The target is a MepB family protein from Myroides.

Target sequence: MQIYLNHLQANVSISNPMTPLTELSPIHEKNEYNAHTFKIGEKKVIYRQAKITPKKIGLFVAIWKRNKQGITQPYQTDDAFDFMMISVQTDKCNGYFLFPKEVLGSLGIISTNNKEGKRGMRVYPTLETDMNKQALKTYHSQISFFHVVK

Starting binder sequence: MTEEEYIEALEELGKKYPDLAGLVSKEFVREVFGVAKPSLTPKEKAREFLEDIAEATGLITLKEVDEFFKEVEQ

A model of the two together, with the target as the first chain:
Amino acid sequence: MQIYLNHLQANVSISNPMTPLTELSPIHEKNEYNAHTFKIGEKKVIYRQAKITPKKIGLFVAIWKRNKQGITQPYQTDDAFDFMMISVQTDKCNGYFLFPKEVLGSLGIISTNNKEGKRGMRVYPTLETDMNKQALKTYHSQISFFHVVK
Amino acid sequence: MTEEEYIEALEELGKKYPDLAGLVSKEFVREVFGVAKPSLTPKEKAREFLEDIAEATGLITLKEVDEFFKEVEQ
């Protein structure tokens, strides 16, 4: 996790090395996605680490929150956050997606008026030859938000 | 059964388990089937899909996955 937070702070236009990263907090979920929230300056970030699915191209990530009754639901446009950050580590690739909230809305990832968002999704850090039309559409919608970390 | 028949049955499962609705939509299932190993049968793709969802999310149990296949094959 820390290498992605360091890269975000130093290398991405929403921050610089002097911009404080604060309020790093694990989300109270026993899940395998290393769920956290944090701030960089005044910007609030939802963090997940995507899970390798060895028998499939790409990775899977759970991106839900829980309501007052403890039931899962998608994030939504009026939730208090600015970015969703999804880290990826594979044999081919090391990096993270940084999605502005507005982009998540336009892609249907978070709930908007009259359209429910997603509780999970696939992420594709690399183009693979065996991807079908739907997977390629998802890849192309995501890849411009990807940041390589060495 | 064909891939499309499993895709339809999986979408119907989202009506029984509302927390799964977005994870078993036809669009999402088609995407995941398209990145599975080409050698898998339609049944194997559907089982691996649901087992992955069960392991990754806990929103459905392996017992409920088995029950889905039992019902679909009646």
């Amino acid at each position: 996790m820390q290498i992605y937070l360091n890269h975000l702070q130093a290398n991405v236009s929403i921050s610089n090395p002097m911009t404080p990263l604060t309020e790093l907090s694990p989300i109270h979920e026993k899940n395998e996605y290393n769920a956290h929230t944090f701030k960089i300056g005044e910007k609030k970030v939802i963090y997940r680490q995507a899970k390798i699915t060895p028998k499939k191209i790409g990775l899977f990530v759970a991106i839900w929150k829980r309501n007052k009754q403890g039931i899962t639901q998608p994030y939504q446009t009026d939730d208090a956050f600015d970015f969703m950050m999804i880290s990826v580590q594979t044999d081919k690739c090391n990096g993270y997606f940084l999605f502005p909230k507005e982009v998540l809305g336009s892609l249907g990832i978070i709930s908007t008026n009259n359209k429910e968002g997603k509780r999970g999704m696939r992420v594709y850090p690399t183009l693979e030859t065996d991807m079908n039309k739907q997977a390629l559409k998802t890849y192309h919608s995501q890849i411009s938000f990807f940041h390589v970390v060495k | 059964m064909t891939e499309e028949e499993y895709i339809e049955a999986l979408e119907e499962l989202g009506k029984k388990y509302p927390d799964l609705a977005g994870l078993v939509s036809k669009e999402f299932v088609r995407e995941v089937f398209g990145v599975a190993k080409p050698s898998l049968t339609p049944k194997e793709k559907a089982r691996e899909f649901l087992e992955d969802i069960a392991e990754a999310t806990g929103l459905i149990t392996l017992k409920e996955v088995d029950e889905f296949f039992k019902e679909v094959e009646q």

Nothing here has been measured; every structure and every effect on binding is a computed prediction.

The binder's loop residue Leu59 grazes the target's Trp64, Thr72 and Arg119. Weaker or stronger: the binder with L59I? Weaker, by prediction, so the starting binder remains the parent sequence. No reliable complex emerges, leaving the cause unclear.

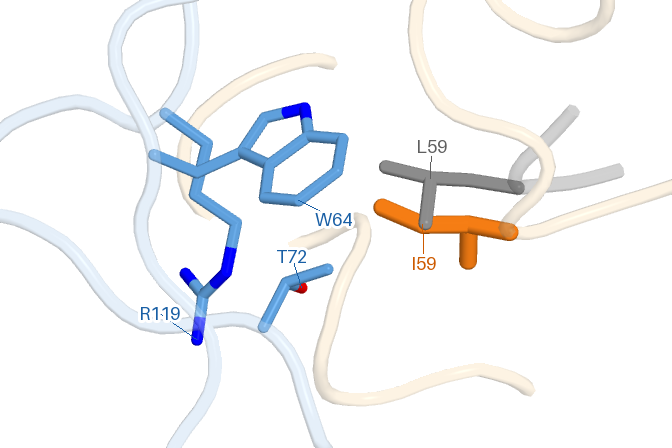
L59I, with the old side chain in gray, the new in orange, and target residues Trp64, Thr72 and Arg119 in blue. In every panel, a dashed line is a polar contact in that particular model; the discussion ignores those that don't recur across predictions.

Val32, in binder helix 3, rests against target Lys56. If V32N were made, would binding suffer? No, predicted binding actually improves, and V32N joins the parent sequence. Asn32 lightly touches target Lys56 and Arg122, while binder Arg30 gains contact with target Gln134. A small polar amide may suit these charged neighbours better than valine does.

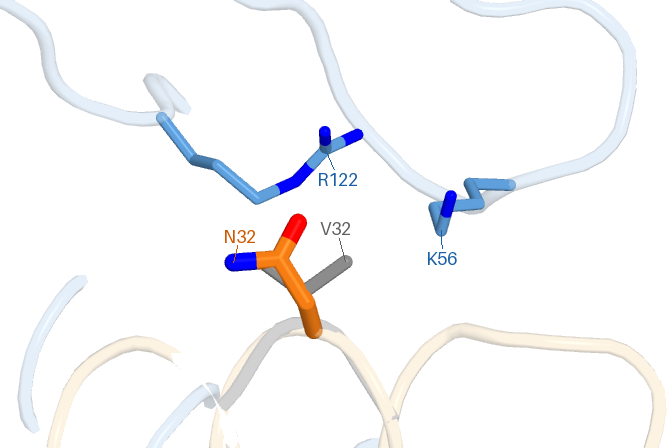
V32N beside target Lys56 and Arg122.

Asp19, in binder helix 2, forms a salt bridge with target Arg119. Val35, in helix 3, nestles among target Lys56, Ile57, Arg122 and Tyr124, sharing a backbone hydrogen bond with Ile57. Would a variant with D19E and V35M bind more weakly than the parent sequence, or more strongly? Far more weakly, the prediction says. It has no dependable placement, and neither substitution can be blamed alone.

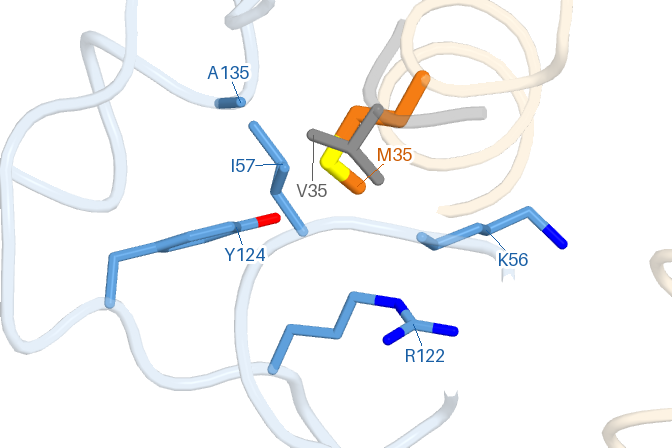
V35M among target Lys56, Ile57, Arg122 and Tyr124.

Binder Asn32 just reaches target Lys56 and Arg122. Judge the N32R variant: does binding drop? Yes, predicted binding drops sharply. No convincing complex forms, plausibly because a long, positive side chain is repelled by those positive neighbours.

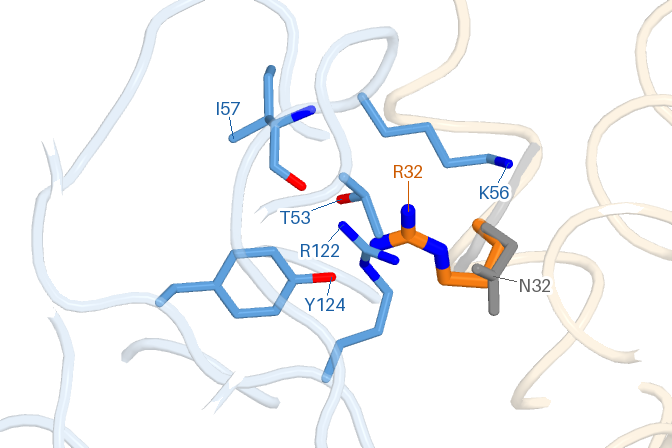
N32R overlaid on the parent's pose, near target Lys56 and Arg122.

V35D puts an acid where binder Val35 meets target Lys56, Ile57, Arg122 and Tyr124. Does this variant bind more tightly than the parent sequence? No, it is predicted to bind far less tightly, and its position becomes uncertain. Despite the nearby positive charges, this spot probably offers mostly nonpolar surface, where shielding a carboxylate from water is costly.

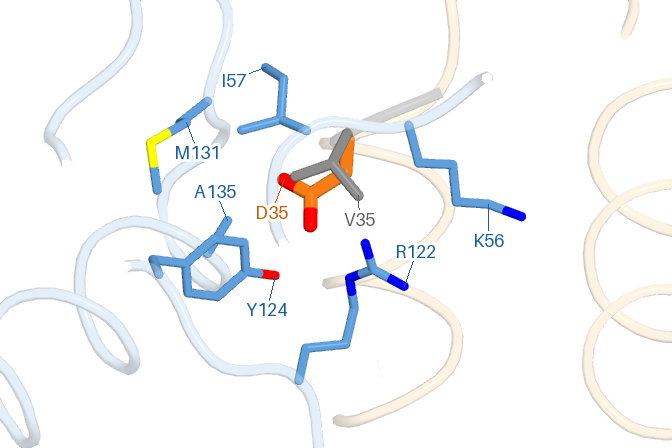
V35D overlaid on the parent's pose, among target Lys56, Ile57, Arg122 and Tyr124.

Pro18, in binder helix 2, makes only glancing contact with target Arg119. Weaker or stronger: the binder with P18S? Much weaker, as computed, with no trustworthy bound structure. So slight a contact does not explain the loss; proline's rigidity may help shape this part of the binder.

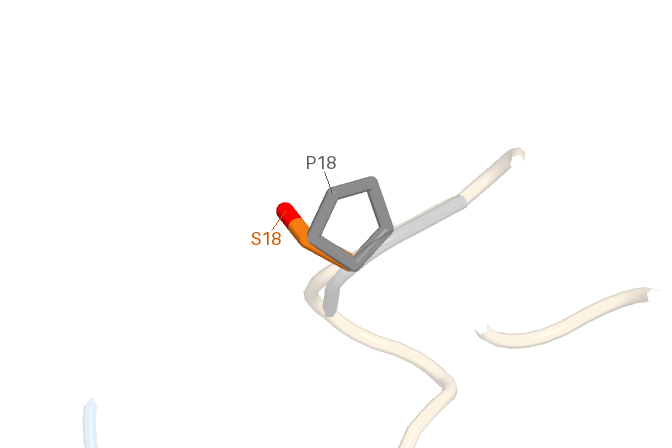
P18S overlaid on the parent's pose, with no target residue close enough to draw.

V35A trims the binder side chain lying against target Lys56, Ile57, Arg122 and Tyr124. Would binding suffer? Yes, predicted binding suffers badly, and the binder cannot be placed reliably. Alanine is nonpolar too, which suggests that valine's bulk and shape matter here.

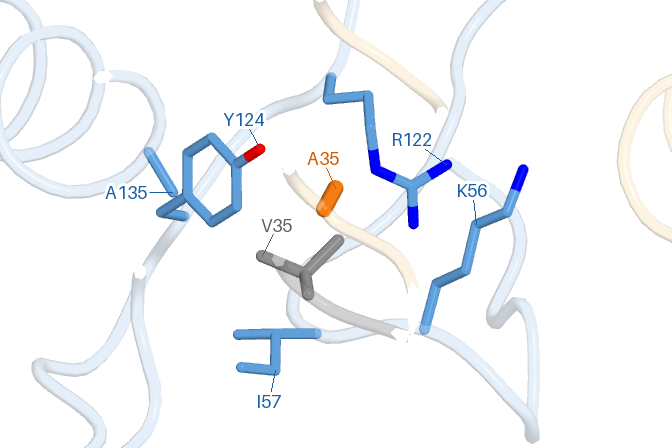
V35A among target Lys56, Ile57, Arg122 and Tyr124.

Glu55, in binder helix 4, has no consistent target contact in the parent sequence. Would the E55L variant bind more weakly or more strongly? More weakly, by prediction. Leu55 skims target Glu32 and Lys51, contacts shift around binder Leu23 and Phe28, and binder Asp19 loses its salt bridge to target Arg119. Leucine probably gives up a useful attraction to Lys51 for little packing in return.

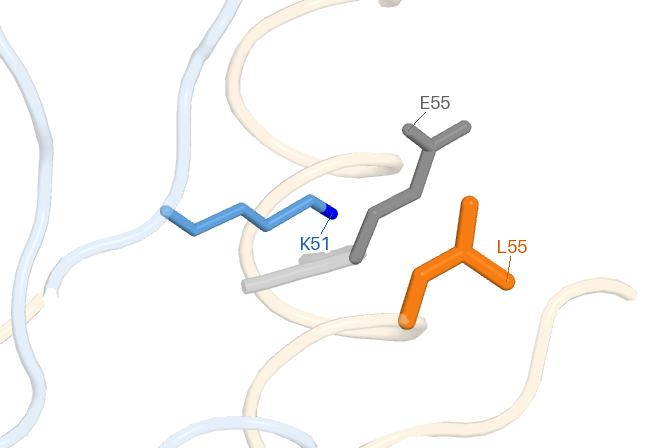
E55L beside target Lys51.

Glu31, in binder helix 3, hydrogen-bonds to target Tyr124 and Thr138 and lies against Gln134 and Ala135; Phe49, in binder helix 4, brushes target Lys56. Judge the variant with E31Q and F49L: does binding drop? Yes, computed binding drops steeply, with no clear docking position. Altered hydrogen bonding or altered packing within the binder could be responsible, but the two substitutions cannot be separated.

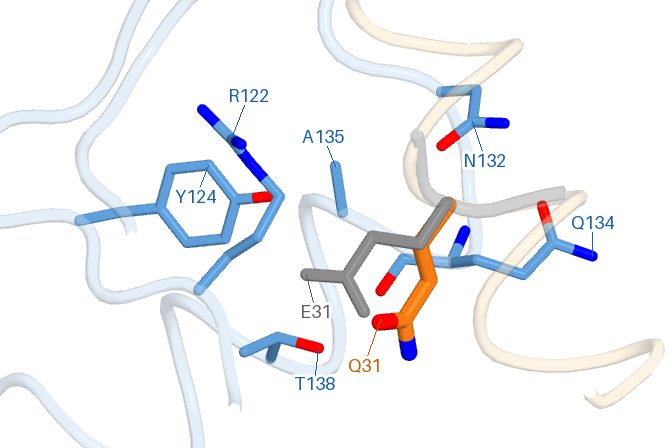
E31Q overlaid on the parent's pose, near target Tyr124, Gln134, Ala135 and Thr138.

D19L replaces the binder aspartate that pairs with target Arg119. Does this variant bind more tightly than the parent sequence? No, far less tightly in the prediction, which finds no settled complex. Leucine's side chain can form neither salt bridges nor hydrogen bonds, so this position seems to need a polar group.

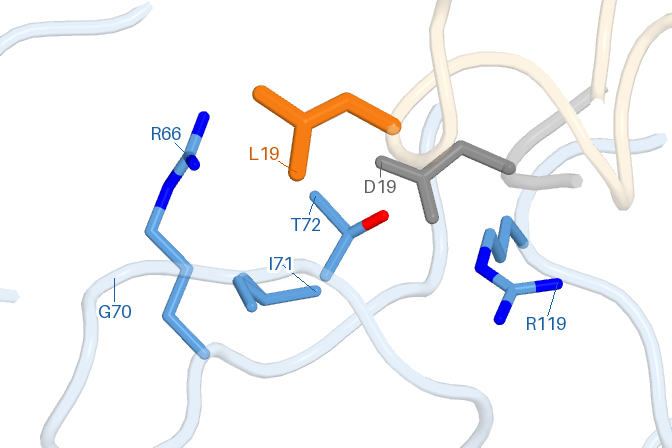
D19L near target Ile71, Thr72 and Arg119.

Binder Asp19 pairs with target Arg119, while Glu48, in binder helix 4, lies along target Lys55 and Lys56 and forms a salt bridge with the latter. Weaker or stronger: the binder with D19Q and E48D? Stronger, as modelled, and both enter the parent sequence. Gln19 rests on target Ile71 and hydrogen-bonds to Thr72, including its backbone, while Asp48 keeps the Lys56 salt bridge. Binder Lys37 gains a backbone hydrogen bond with target Lys55, and binder Asn32 and Val35 settle against target Lys56 and Met131, respectively. The added hydrogen bonds may explain the gain, though neither substitution earns sole credit.

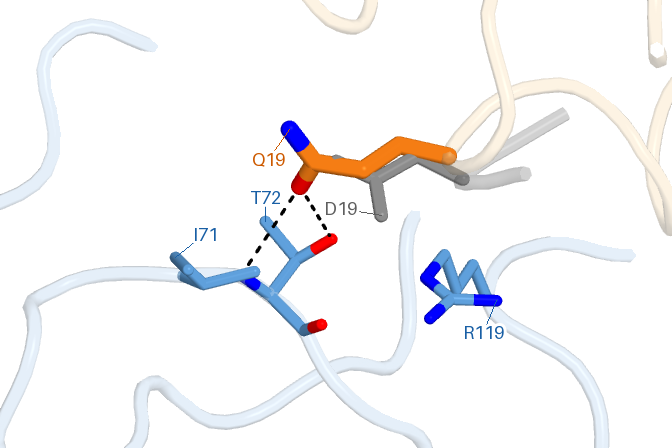
D19Q near target Ile71, Thr72 and Arg119.

Glu27, in binder helix 3, scarcely reaches target Gln134 and Lys137. If E27D were made, would binding suffer? No, it is expected to hold roughly steady, and the parent sequence keeps Glu27. Asp27 still grazes Gln134, while binder Ala56 loses its packing against target Tyr33. Side-chain length seems to matter little at so marginal a contact.

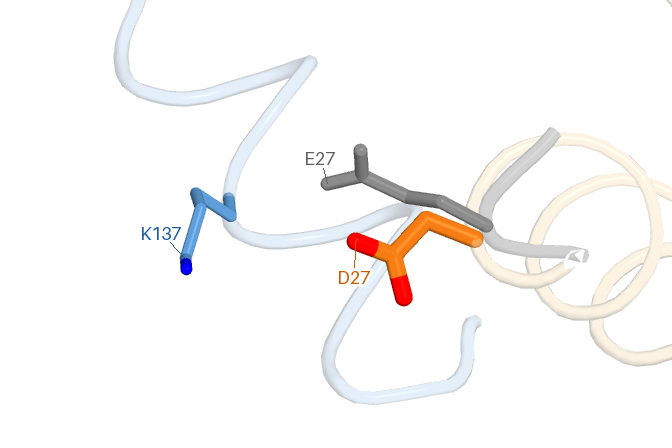
E27D beside target Lys137.

Binder Asp48 leans on target Lys55 and pairs with Lys56. Would the D48Y variant bind more weakly than the parent sequence, or more strongly? Far more weakly, by prediction. Tyr48 still meets Lys55 but cannot form the salt bridge, the likeliest cause. Binder Asn32 trades packing for a hydrogen bond with Lys56, and binder Val35 and Leu40 lose their packing with target Met131 and Lys55, respectively.

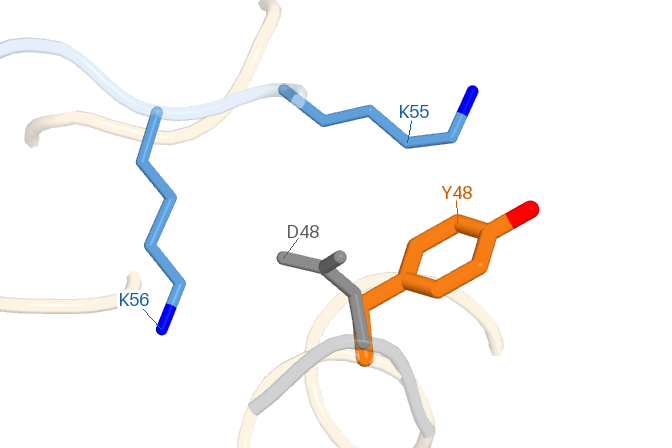
D48Y beside target Lys55 and Lys56.

Binder Val35 now contacts target Lys56, Ile57, Arg122, Tyr124 and Met131, and Ala36, in the following binder loop, brushes target Lys55 and Lys56. Judge the variant with V35D and A36D: does binding drop? Yes, modelled binding falls a long way. Asp35 abandons valine's contacts, backbone bond included, and hydrogen-bonds to target Asn132, while Asp36 only skims the lysines. Among other shifts, binder Phe28 loses its packing against target Arg122. Since V35D alone is already very damaging, the role of A36D is unknown.

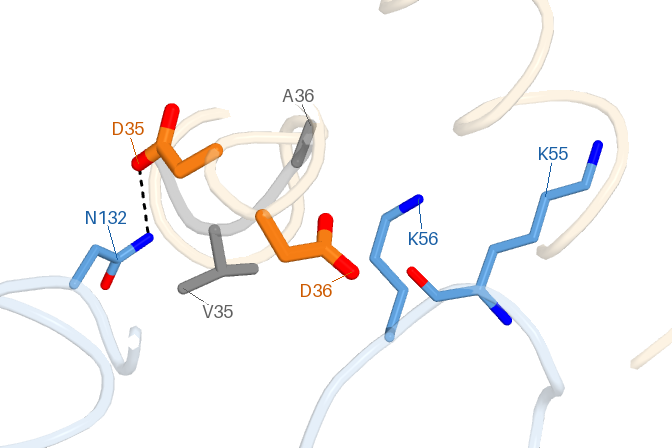
V35D and A36D near target Lys55, Lys56 and Asn132, with the parent overlaid on the new pose.

Phe28, in binder helix 3, sits against target Phe60, Met121 and Arg122, and binder Val35 bonds backbone to backbone with target Ile57. Does a variant with F28Y and V35P bind more tightly than the parent sequence? No, it is predicted to bind far less tightly, with no credible placement. Proline lacks a backbone NH and tyrosine adds a hydroxyl at a largely nonpolar contact; either could do harm.

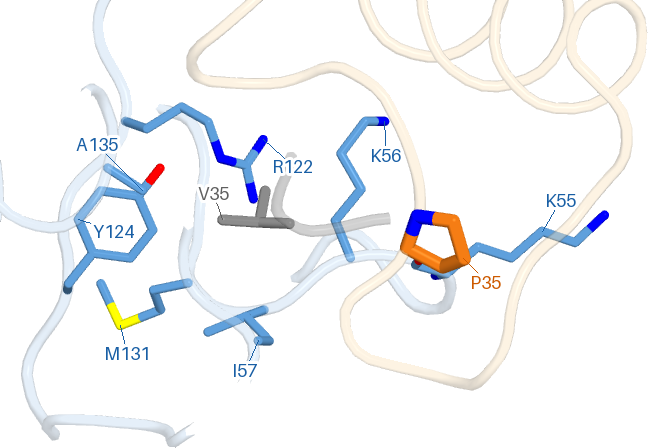
V35P overlaid on the parent's pose, among target Lys56, Ile57, Arg122 and Tyr124.

Binder Phe49 has only faint contact with target Lys56. Weaker or stronger: the binder with F49H? Stronger, as computed, so F49H joins the parent sequence. His49 touches Lys56 just as faintly, so its own contacts do not explain the gain. Among other rearrangements, binder Phe28 adds packing with target Gly120 and binder Glu31 hydrogen-bonds to target Gln134, while binder Arg30 loses its hydrogen bond to target Asn132. The effect may be indirect.

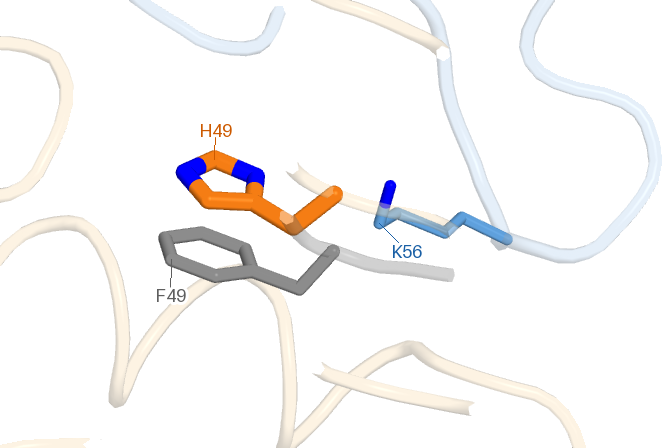
F49H beside target Lys56.

The binder's loop residue Ala36 lightly touches target Lys55 and Lys56. If A36G were made, would binding suffer? Yes, predicted binding suffers greatly, and no reliable complex results. Glycine may loosen the backbone between binder Val35 and Lys37, both of which hydrogen-bond to the target's backbone.

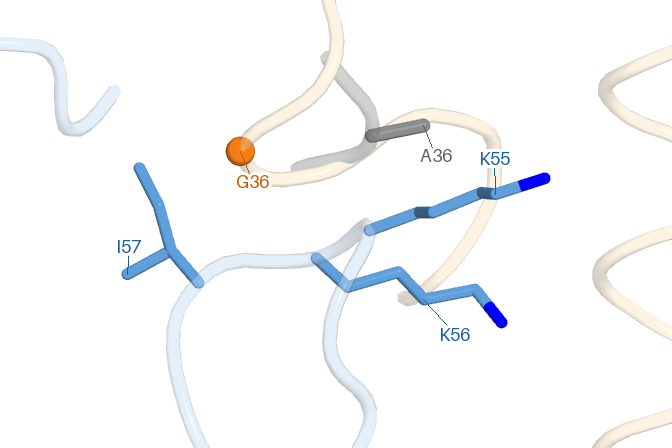
A36G overlaid on the parent's pose, near target Lys55, Lys56 and Ile57.

The best design overall carries D19Q, V32N, E48D and F49H, and is predicted to bind far better than the starting binder.

Final binder sequence: MTEEEYIEALEELGKKYPQLAGLVSKEFVRENFGVAKPSLTPKEKARDHLEDIAEATGLITLKEVDEFFKEVEQ

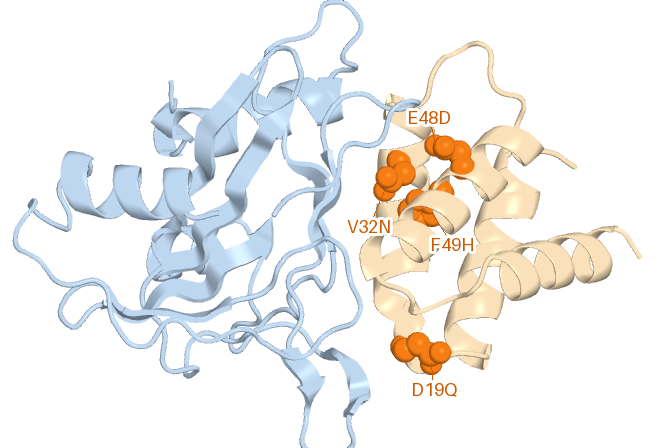
The whole final complex, with the target in pale blue, the binder in pale orange and the side chains that differ from the start as orange spheres.

The predictions favor a binder that grips the target's loop from Lys55 to Ile57. Binder Val35 supplies a compact, branched, nonpolar side chain and, with Lys37, backbone hydrogen bonds, while the acids Asp48 and Asp52 pair with target Lys56. Binder Leu23, Phe28, Ala56 and Thr57 cover target Phe60, and binder Glu31 hydrogen-bonds to target Tyr124 and Gln134, although no variant tests these residues alone.

Elsewhere on the binder, the predictions favor a polar side chain at 19, a small neutral amide at 32, histidine at 49 and an acid at 55, facing target Lys51. They also favor keeping Pro18, Ala36 and Leu59, however modest their contacts look. They count against shrinking or charging Val35, placing arginine at 32 beside the target's positive residues, and putting hydrophobic side chains in place of the polar ones at 19, 48 and 55.